The target was secoisolariciresinol dehydrogenase from Pentapetalae, a plant enzyme of lignan biosynthesis; the stretch used may be only one domain of it.

Target sequence: MSANSSATPITKILDGKVALITGGASGIGESTTRLFVRHGAKVLIVDVQDDFGHSVCKDIGSDSISYIHCDVTNESNVEKAMDMAISKYGKLDIMFNNTGISSNIGSQI

The site combined several kinds of surface. A loop running from P9 to L14 supplied a mostly nonpolar ridge, with K12 as its charged member. Beside it lay one face of a helix, with T32, L35, F36 and H39, and a set of strand residues, K17 and I94 to N97. D93 and S107 completed the site from neighboring loops.

The binder was a nanobody of 114 residues, numbered sequentially along the chain rather than by an antibody scheme.

Starting binder sequence: QVQLQESGGGLVQAGGSLRLSCAASGSDSIIDAMGWYRQAPGKQREFVAISLEDVLAVAGSVKGRFTISRDNAKNTVYLQMNSLEPEDTAVYYCNVADGDFLYWGQGTQVTVSA

In the starting complex, CDR2 faced the helix: L52 lay against L35, F36 and H39, V55 reached T32, L35, F36 and F96, and E53 paired with R38. I50 covered I13 and L14. CDR3 ran along the target's N-terminal loop, and the framework residues Y37 and F47 met K17. Every structure and outcome below was computed by a prediction model, not measured, and real binding may differ.

Round 1 tested D100→N in CDR3. D100 shared a backbone-to-backbone hydrogen bond with the target's I10. Variant D100→N behaved as a compromised binder in the prediction, so the starting design remained the parent. N100 kept the same backbone bond, and F101 gained a contact with T8, while E53 lost its salt bridge with R38. With the contact at position 100 itself unchanged, the contacts gave no clear reason for the drop.

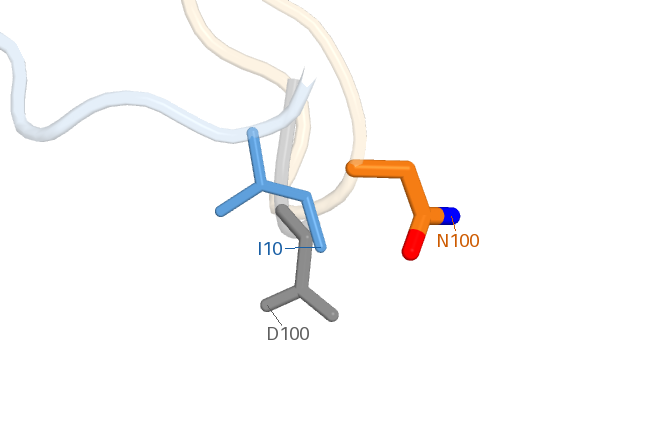
Close-up of D100→N, with the target's I10 drawn. Each close-up shows one of several predicted models, with close polar atoms joined by dashes; some don't hold up in repeat predictions, and the text doesn't count them.

Round 2 tested L102→F, also in CDR3. L102 lay against T11 and I13 of the target and held a backbone-to-backbone hydrogen bond with T8. The predicted affinity of the L102→F variant, set against the parent, came out far behind, and the parent was unchanged. The model could not place this variant with confidence, so no new contacts could be read. The larger, rigid aromatic ring was probably too bulky for the space that leucine had filled.

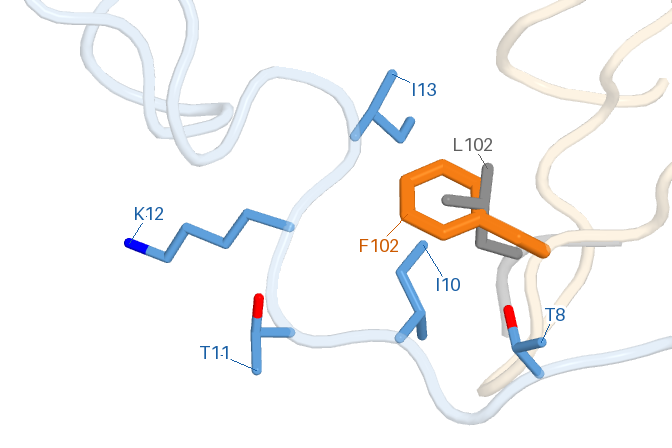
Close-up of L102→F, with the target's T8, I10, T11, K12 and I13 drawn.

Round 3 moved to CDR2 with I50→Y. I50 was a nonpolar residue resting on I13 and L14. Predicted binding strength for the I50→Y variant seemed much lower than for the parent, which was kept. Again the complex had no reliable placement. Tyrosine is larger than isoleucine and carries a polar hydroxyl, and either property may have suited this nonpolar contact poorly.

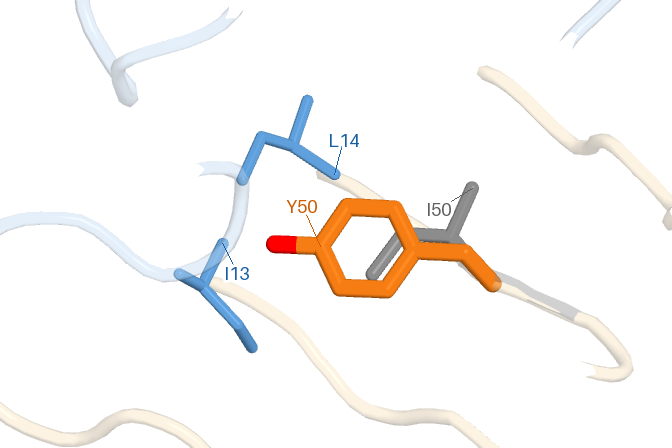
Close-up of I50→Y, with the target's I13 and L14 drawn.

Round 4 tested E53→D in CDR2, a mutation that kept the negative charge but shortened the side chain. E53 touched L35 and formed a salt bridge with R38. In this model, E53→D appeared to leave the binder about as good at binding the target as before, and the parent stayed in place. D53 still touched L35 but no longer paired with R38, probably because its side chain was shorter. The salt bridge therefore seemed to add little to the predicted binding.

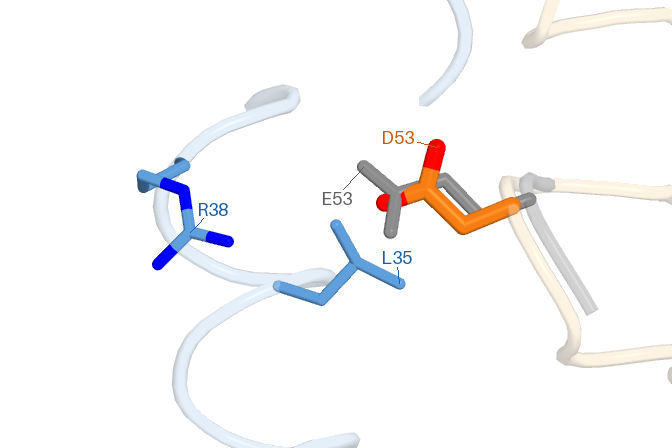
Close-up of E53→D, with the target's L35 and R38 drawn.

Round 5 tested G35→L in CDR1. G35, which has no side chain, only grazed I13. G35→L vs. the parent: weaker, by prediction, and the mutation was not carried forward. L35 of the binder did gain a contact with I13, and A57 reached F96, but the whole binder shifted. Y37 lost its side-chain hydrogen bond to the backbone of I13, F47 lost K17, and I50 lost I13. The added bulk likely cost more contacts than it brought.

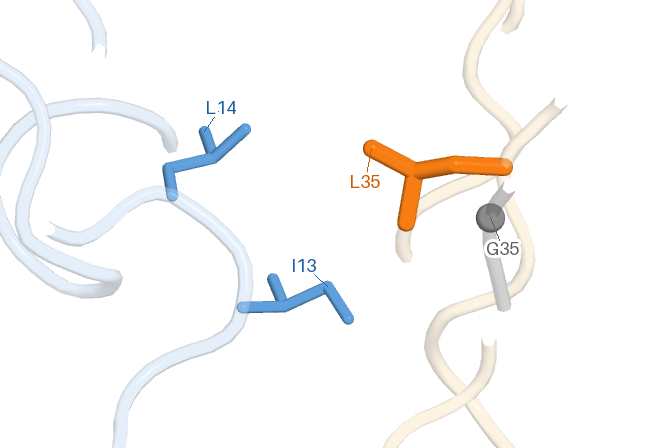
Close-up of G35→L, with the target's I13 and L14 drawn.

Round 6 returned to CDR3 with L102→E. In the parent, L102 still covered T11 and I13 and shared its backbone bond with T8. Variant L102→E behaved as a severely compromised binder in the prediction, and the parent was retained. No dependable arrangement emerged from the model. A negative charge was probably a poor replacement for a nonpolar side chain resting on I13.

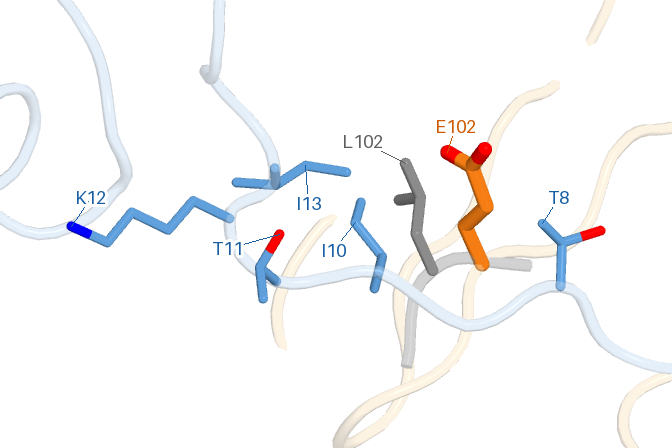
Close-up of L102→E, with the target's T8, I10, T11, K12 and I13 drawn.

Round 7 combined three mutations: M34→I in CDR1, V58→Y in CDR2 and D100→Y in CDR3. M34 made only slight contact with I13, V58 skimmed I94 and M95, and D100 held the backbone bond with I10. The predicted affinity of the triple variant, set against the parent, came out ahead, and it became the new parent. Y58 formed a backbone-to-backbone hydrogen bond with M95, and A57 gained F36. I34 touched I13 as lightly as methionine had. Y100 gave up the bond with I10 for light contact with T8, P9 and I10, and N95 lost I13. The new bond at M95 may have helped, but the three mutations came together and their shares cannot be separated.

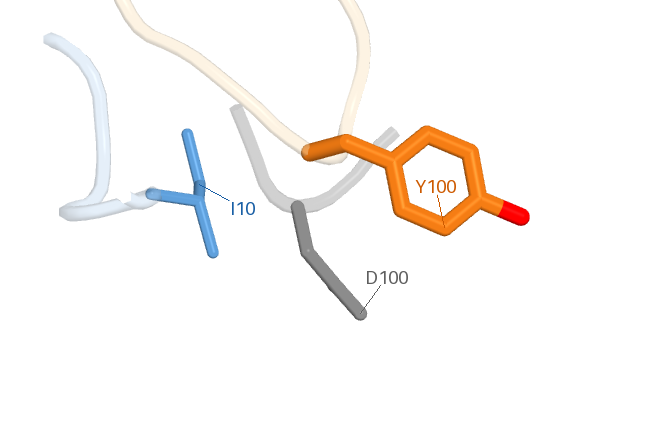
Close-up of D100→Y, with the target's I10 drawn.

Round 8 again combined three mutations: Y58→F in CDR2, with G99→R and L102→T in CDR3. Y58 held the backbone bond with M95, G99 only brushed I10, and L102 bonded to T8 through its backbone while covering I13. Predicted binding strength for this variant seemed lower than for the parent, which was kept. F58 and T102 preserved their backbone bonds, and R99 touched I10 no more firmly than glycine had. T102 lost the contact with I13, and I50 lost L14, although L52 gained both I13 and L14. The smaller, more polar threonine may have contributed to the decline, but no single mutation can be blamed.

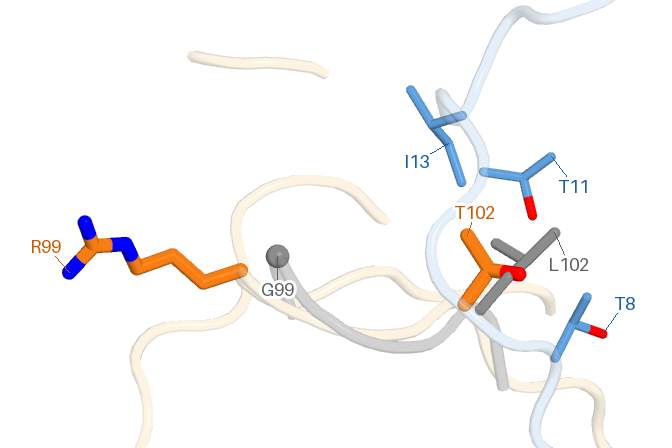
Close-up of L102→T and G99→R, with the target's T8, T11 and I13 drawn.

Round 9 tested L102→G alone. L102 still covered I13 and bonded to T8 through its backbone. In this model, L102→G appeared to leave the binder far worse at binding the target, so the parent did not change. The variant had no trustworthy placement. Glycine has no side chain with which to cover I13, and it also makes the loop more flexible; the loss of nonpolar surface is the likelier reason.

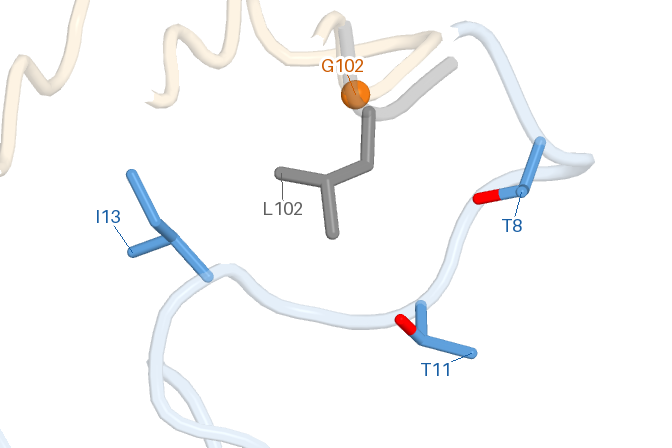
Close-up of L102→G, laid onto the earlier design's pose, with the target's T8, T11 and I13 drawn.

Round 10 tested L52→F in CDR2. L52 nestled against L35, F36 and H39 on the target helix. L52→F vs. the parent: much weaker, by prediction, and leucine was kept. The model did not settle on a convincing complex. Both side chains are nonpolar, so the greater size of the phenylalanine ring was the more likely problem.

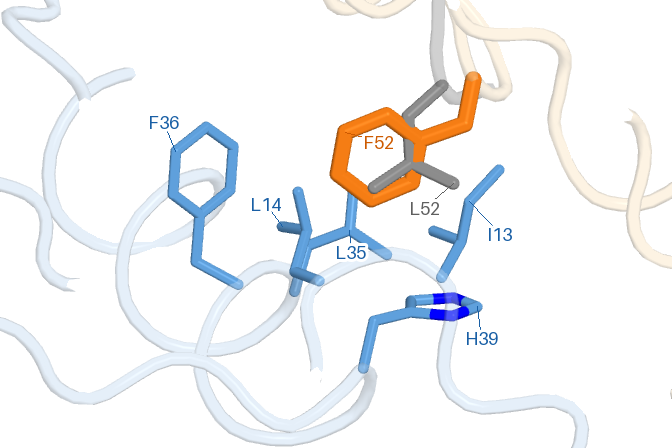
Close-up of L52→F, with the target's I13, L14, L35, F36 and H39 drawn.

Round 11 tested Y103→I, at the end of CDR3. Y103 lay against A7 of the target. Variant Y103→I behaved as an improved binder in the prediction and became the new parent. I103 had no lasting contact with the target, so the gain came despite a lost contact, and the interface did not explain it.

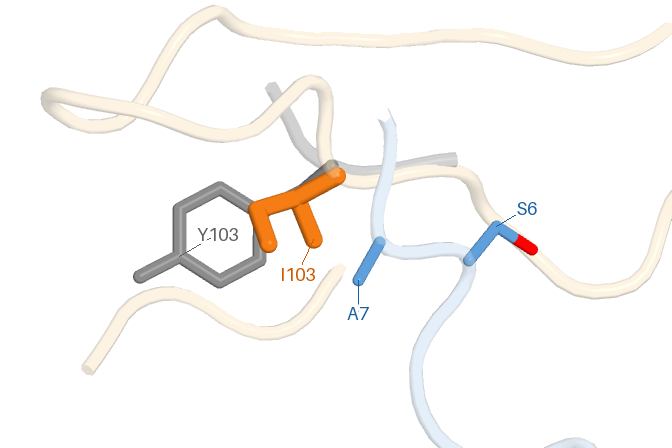
Close-up of Y103→I, with the target's S6 and A7 drawn.

Round 12 tested G35→K in CDR1. G35 still met I13 only in passing. The predicted affinity of the G35→K variant, set against the parent, came out far behind, and glycine was retained. The complex could not be modelled reliably. A long, charged side chain probably had no suitable place so close to the nonpolar I13.

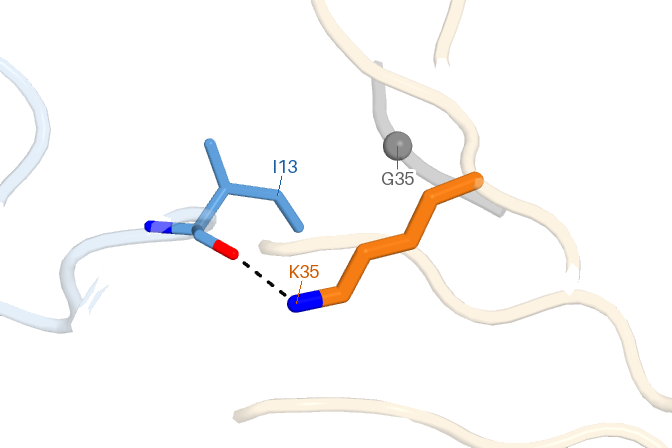
Close-up of G35→K, with the target's I13 drawn.

Round 13 tested Y58→H in CDR2. Y58 held the backbone-to-backbone bond with M95. Predicted binding strength for the Y58→H variant seemed lower than for the parent, which was kept. H58 preserved the same bond, so the loss presumably came from the change of side chain, but the contacts did not show how.

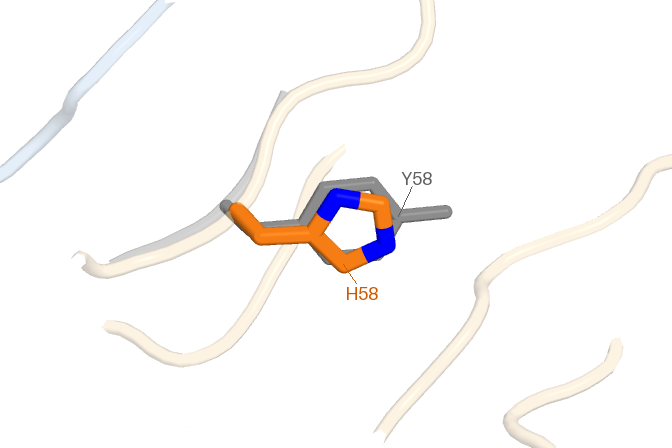
Close-up of Y58→H, with no target residue close enough to be drawn.

Round 14 tested A33→I in CDR1. A33 was a small residue lying against I13. In this model, A33→I appeared to leave the binder far worse at binding the target, and the parent was unchanged. No confident arrangement was found. Isoleucine is nonpolar like alanine, so its extra bulk was the probable cause.

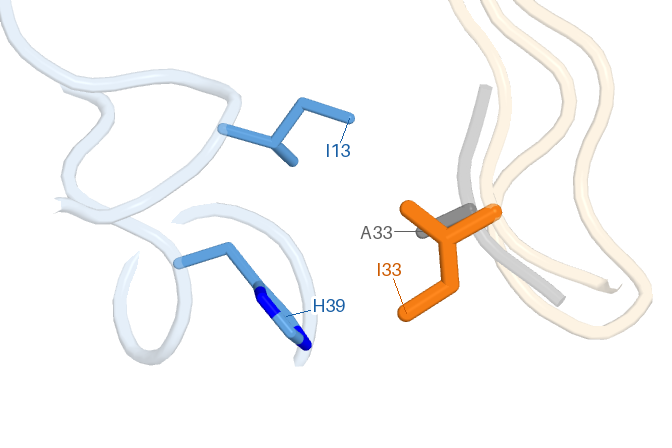
Close-up of A33→I, with the target's I13 and H39 drawn.

Round 15 tested A33→G at the same position, where alanine still rested on I13. A33→G vs. the parent: stronger, by prediction, and the variant became the new parent. G33 kept only a faint contact with I13. Removing the methyl group may have eased crowding at this point.

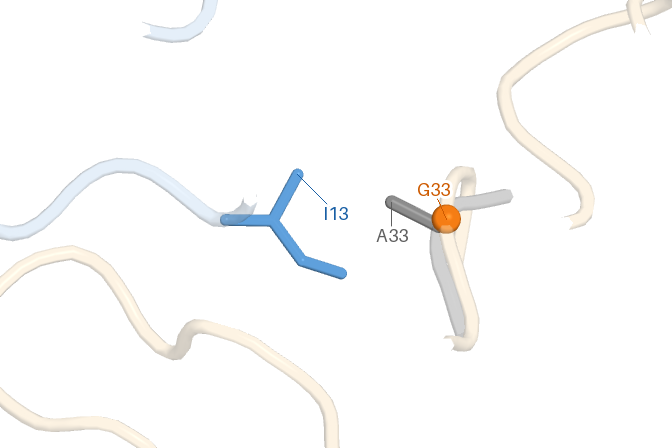
Close-up of A33→G, with the target's I13 drawn.

Round 16 tested L52→E in CDR2. L52 still covered L35, F36 and H39. Variant L52→E behaved as a severely compromised binder in the prediction, and the parent stood. The model gave no reliable complex. A charged side chain was likely a poor match for the nonpolar L35 and F36.

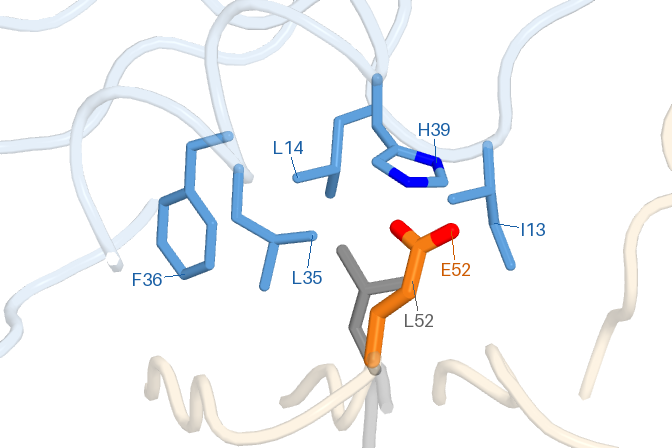
Close-up of L52→E, laid onto the earlier design's pose, with the target's I13, L14, L35, F36 and H39 drawn.

The best design was therefore the parent from round 15, carrying A33→G, M34→I, V58→Y, D100→Y and Y103→I. It was predicted to bind far better than the starting design, with a confidently modelled interface.

Best binder sequence: QVQLQESGGGLVQAGGSLRLSCAASGSDSIIDGIGWYRQAPGKQREFVAISLEDVLAYAGSVKGRFTISRDNAKNTVYLQMNSLEPEDTAVYYCNVADGYFLIWGQGTQVTVSA

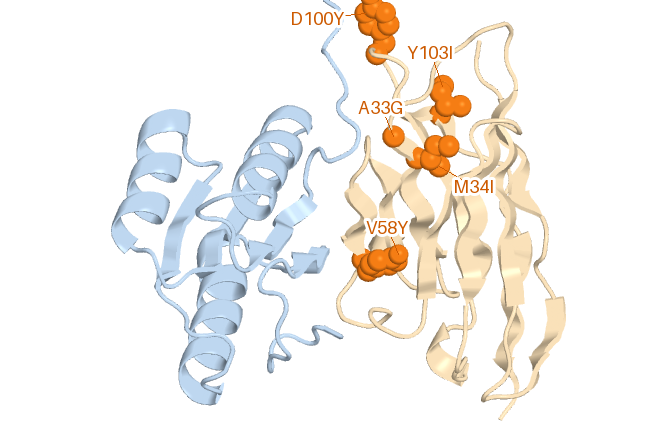
The whole final complex, with the target in pale blue, the binder in pale orange and the side chains that differ from the start as orange spheres.

For this target, the predictions favored a compact, nonpolar CDR2 against the helix and the neighboring loop. L52 covered L35, F36 and H39, and both a larger ring and a negative charge there were heavily penalized. I50 covered I13 and L14, and tyrosine failed in its place. V55 and A57 completed the contact with F36. At position 53, aspartate served about as well as glutamate, so the salt bridge with R38 seemed dispensable.

In CDR3, position 102 called for a medium-sized nonpolar side chain. Phenylalanine, glutamate and glycine were each strongly disfavored, and threonine appeared only in a weaker combination. In the best design, L102 lay against T11, while the backbones of G99 and Y100 bonded to T11. Isoleucine was favored over tyrosine at position 103, for reasons the contacts did not reveal.

Close to I13, the predictions favored very little bulk. Glycine was preferred at position 33, where isoleucine failed, and at position 35, where leucine was worse and lysine much worse. Tyrosine at position 58 was favored over histidine, with its backbone bonded to M95. Its advantage over the original valine is less certain, because it arrived together with I34 and Y100. Y100 carries the same doubt, although asparagine at that position fell short of the original aspartate. The main things to avoid were oversized side chains at positions 33, 35, 50, 52 and 102, and charge at positions 35, 52 and 102.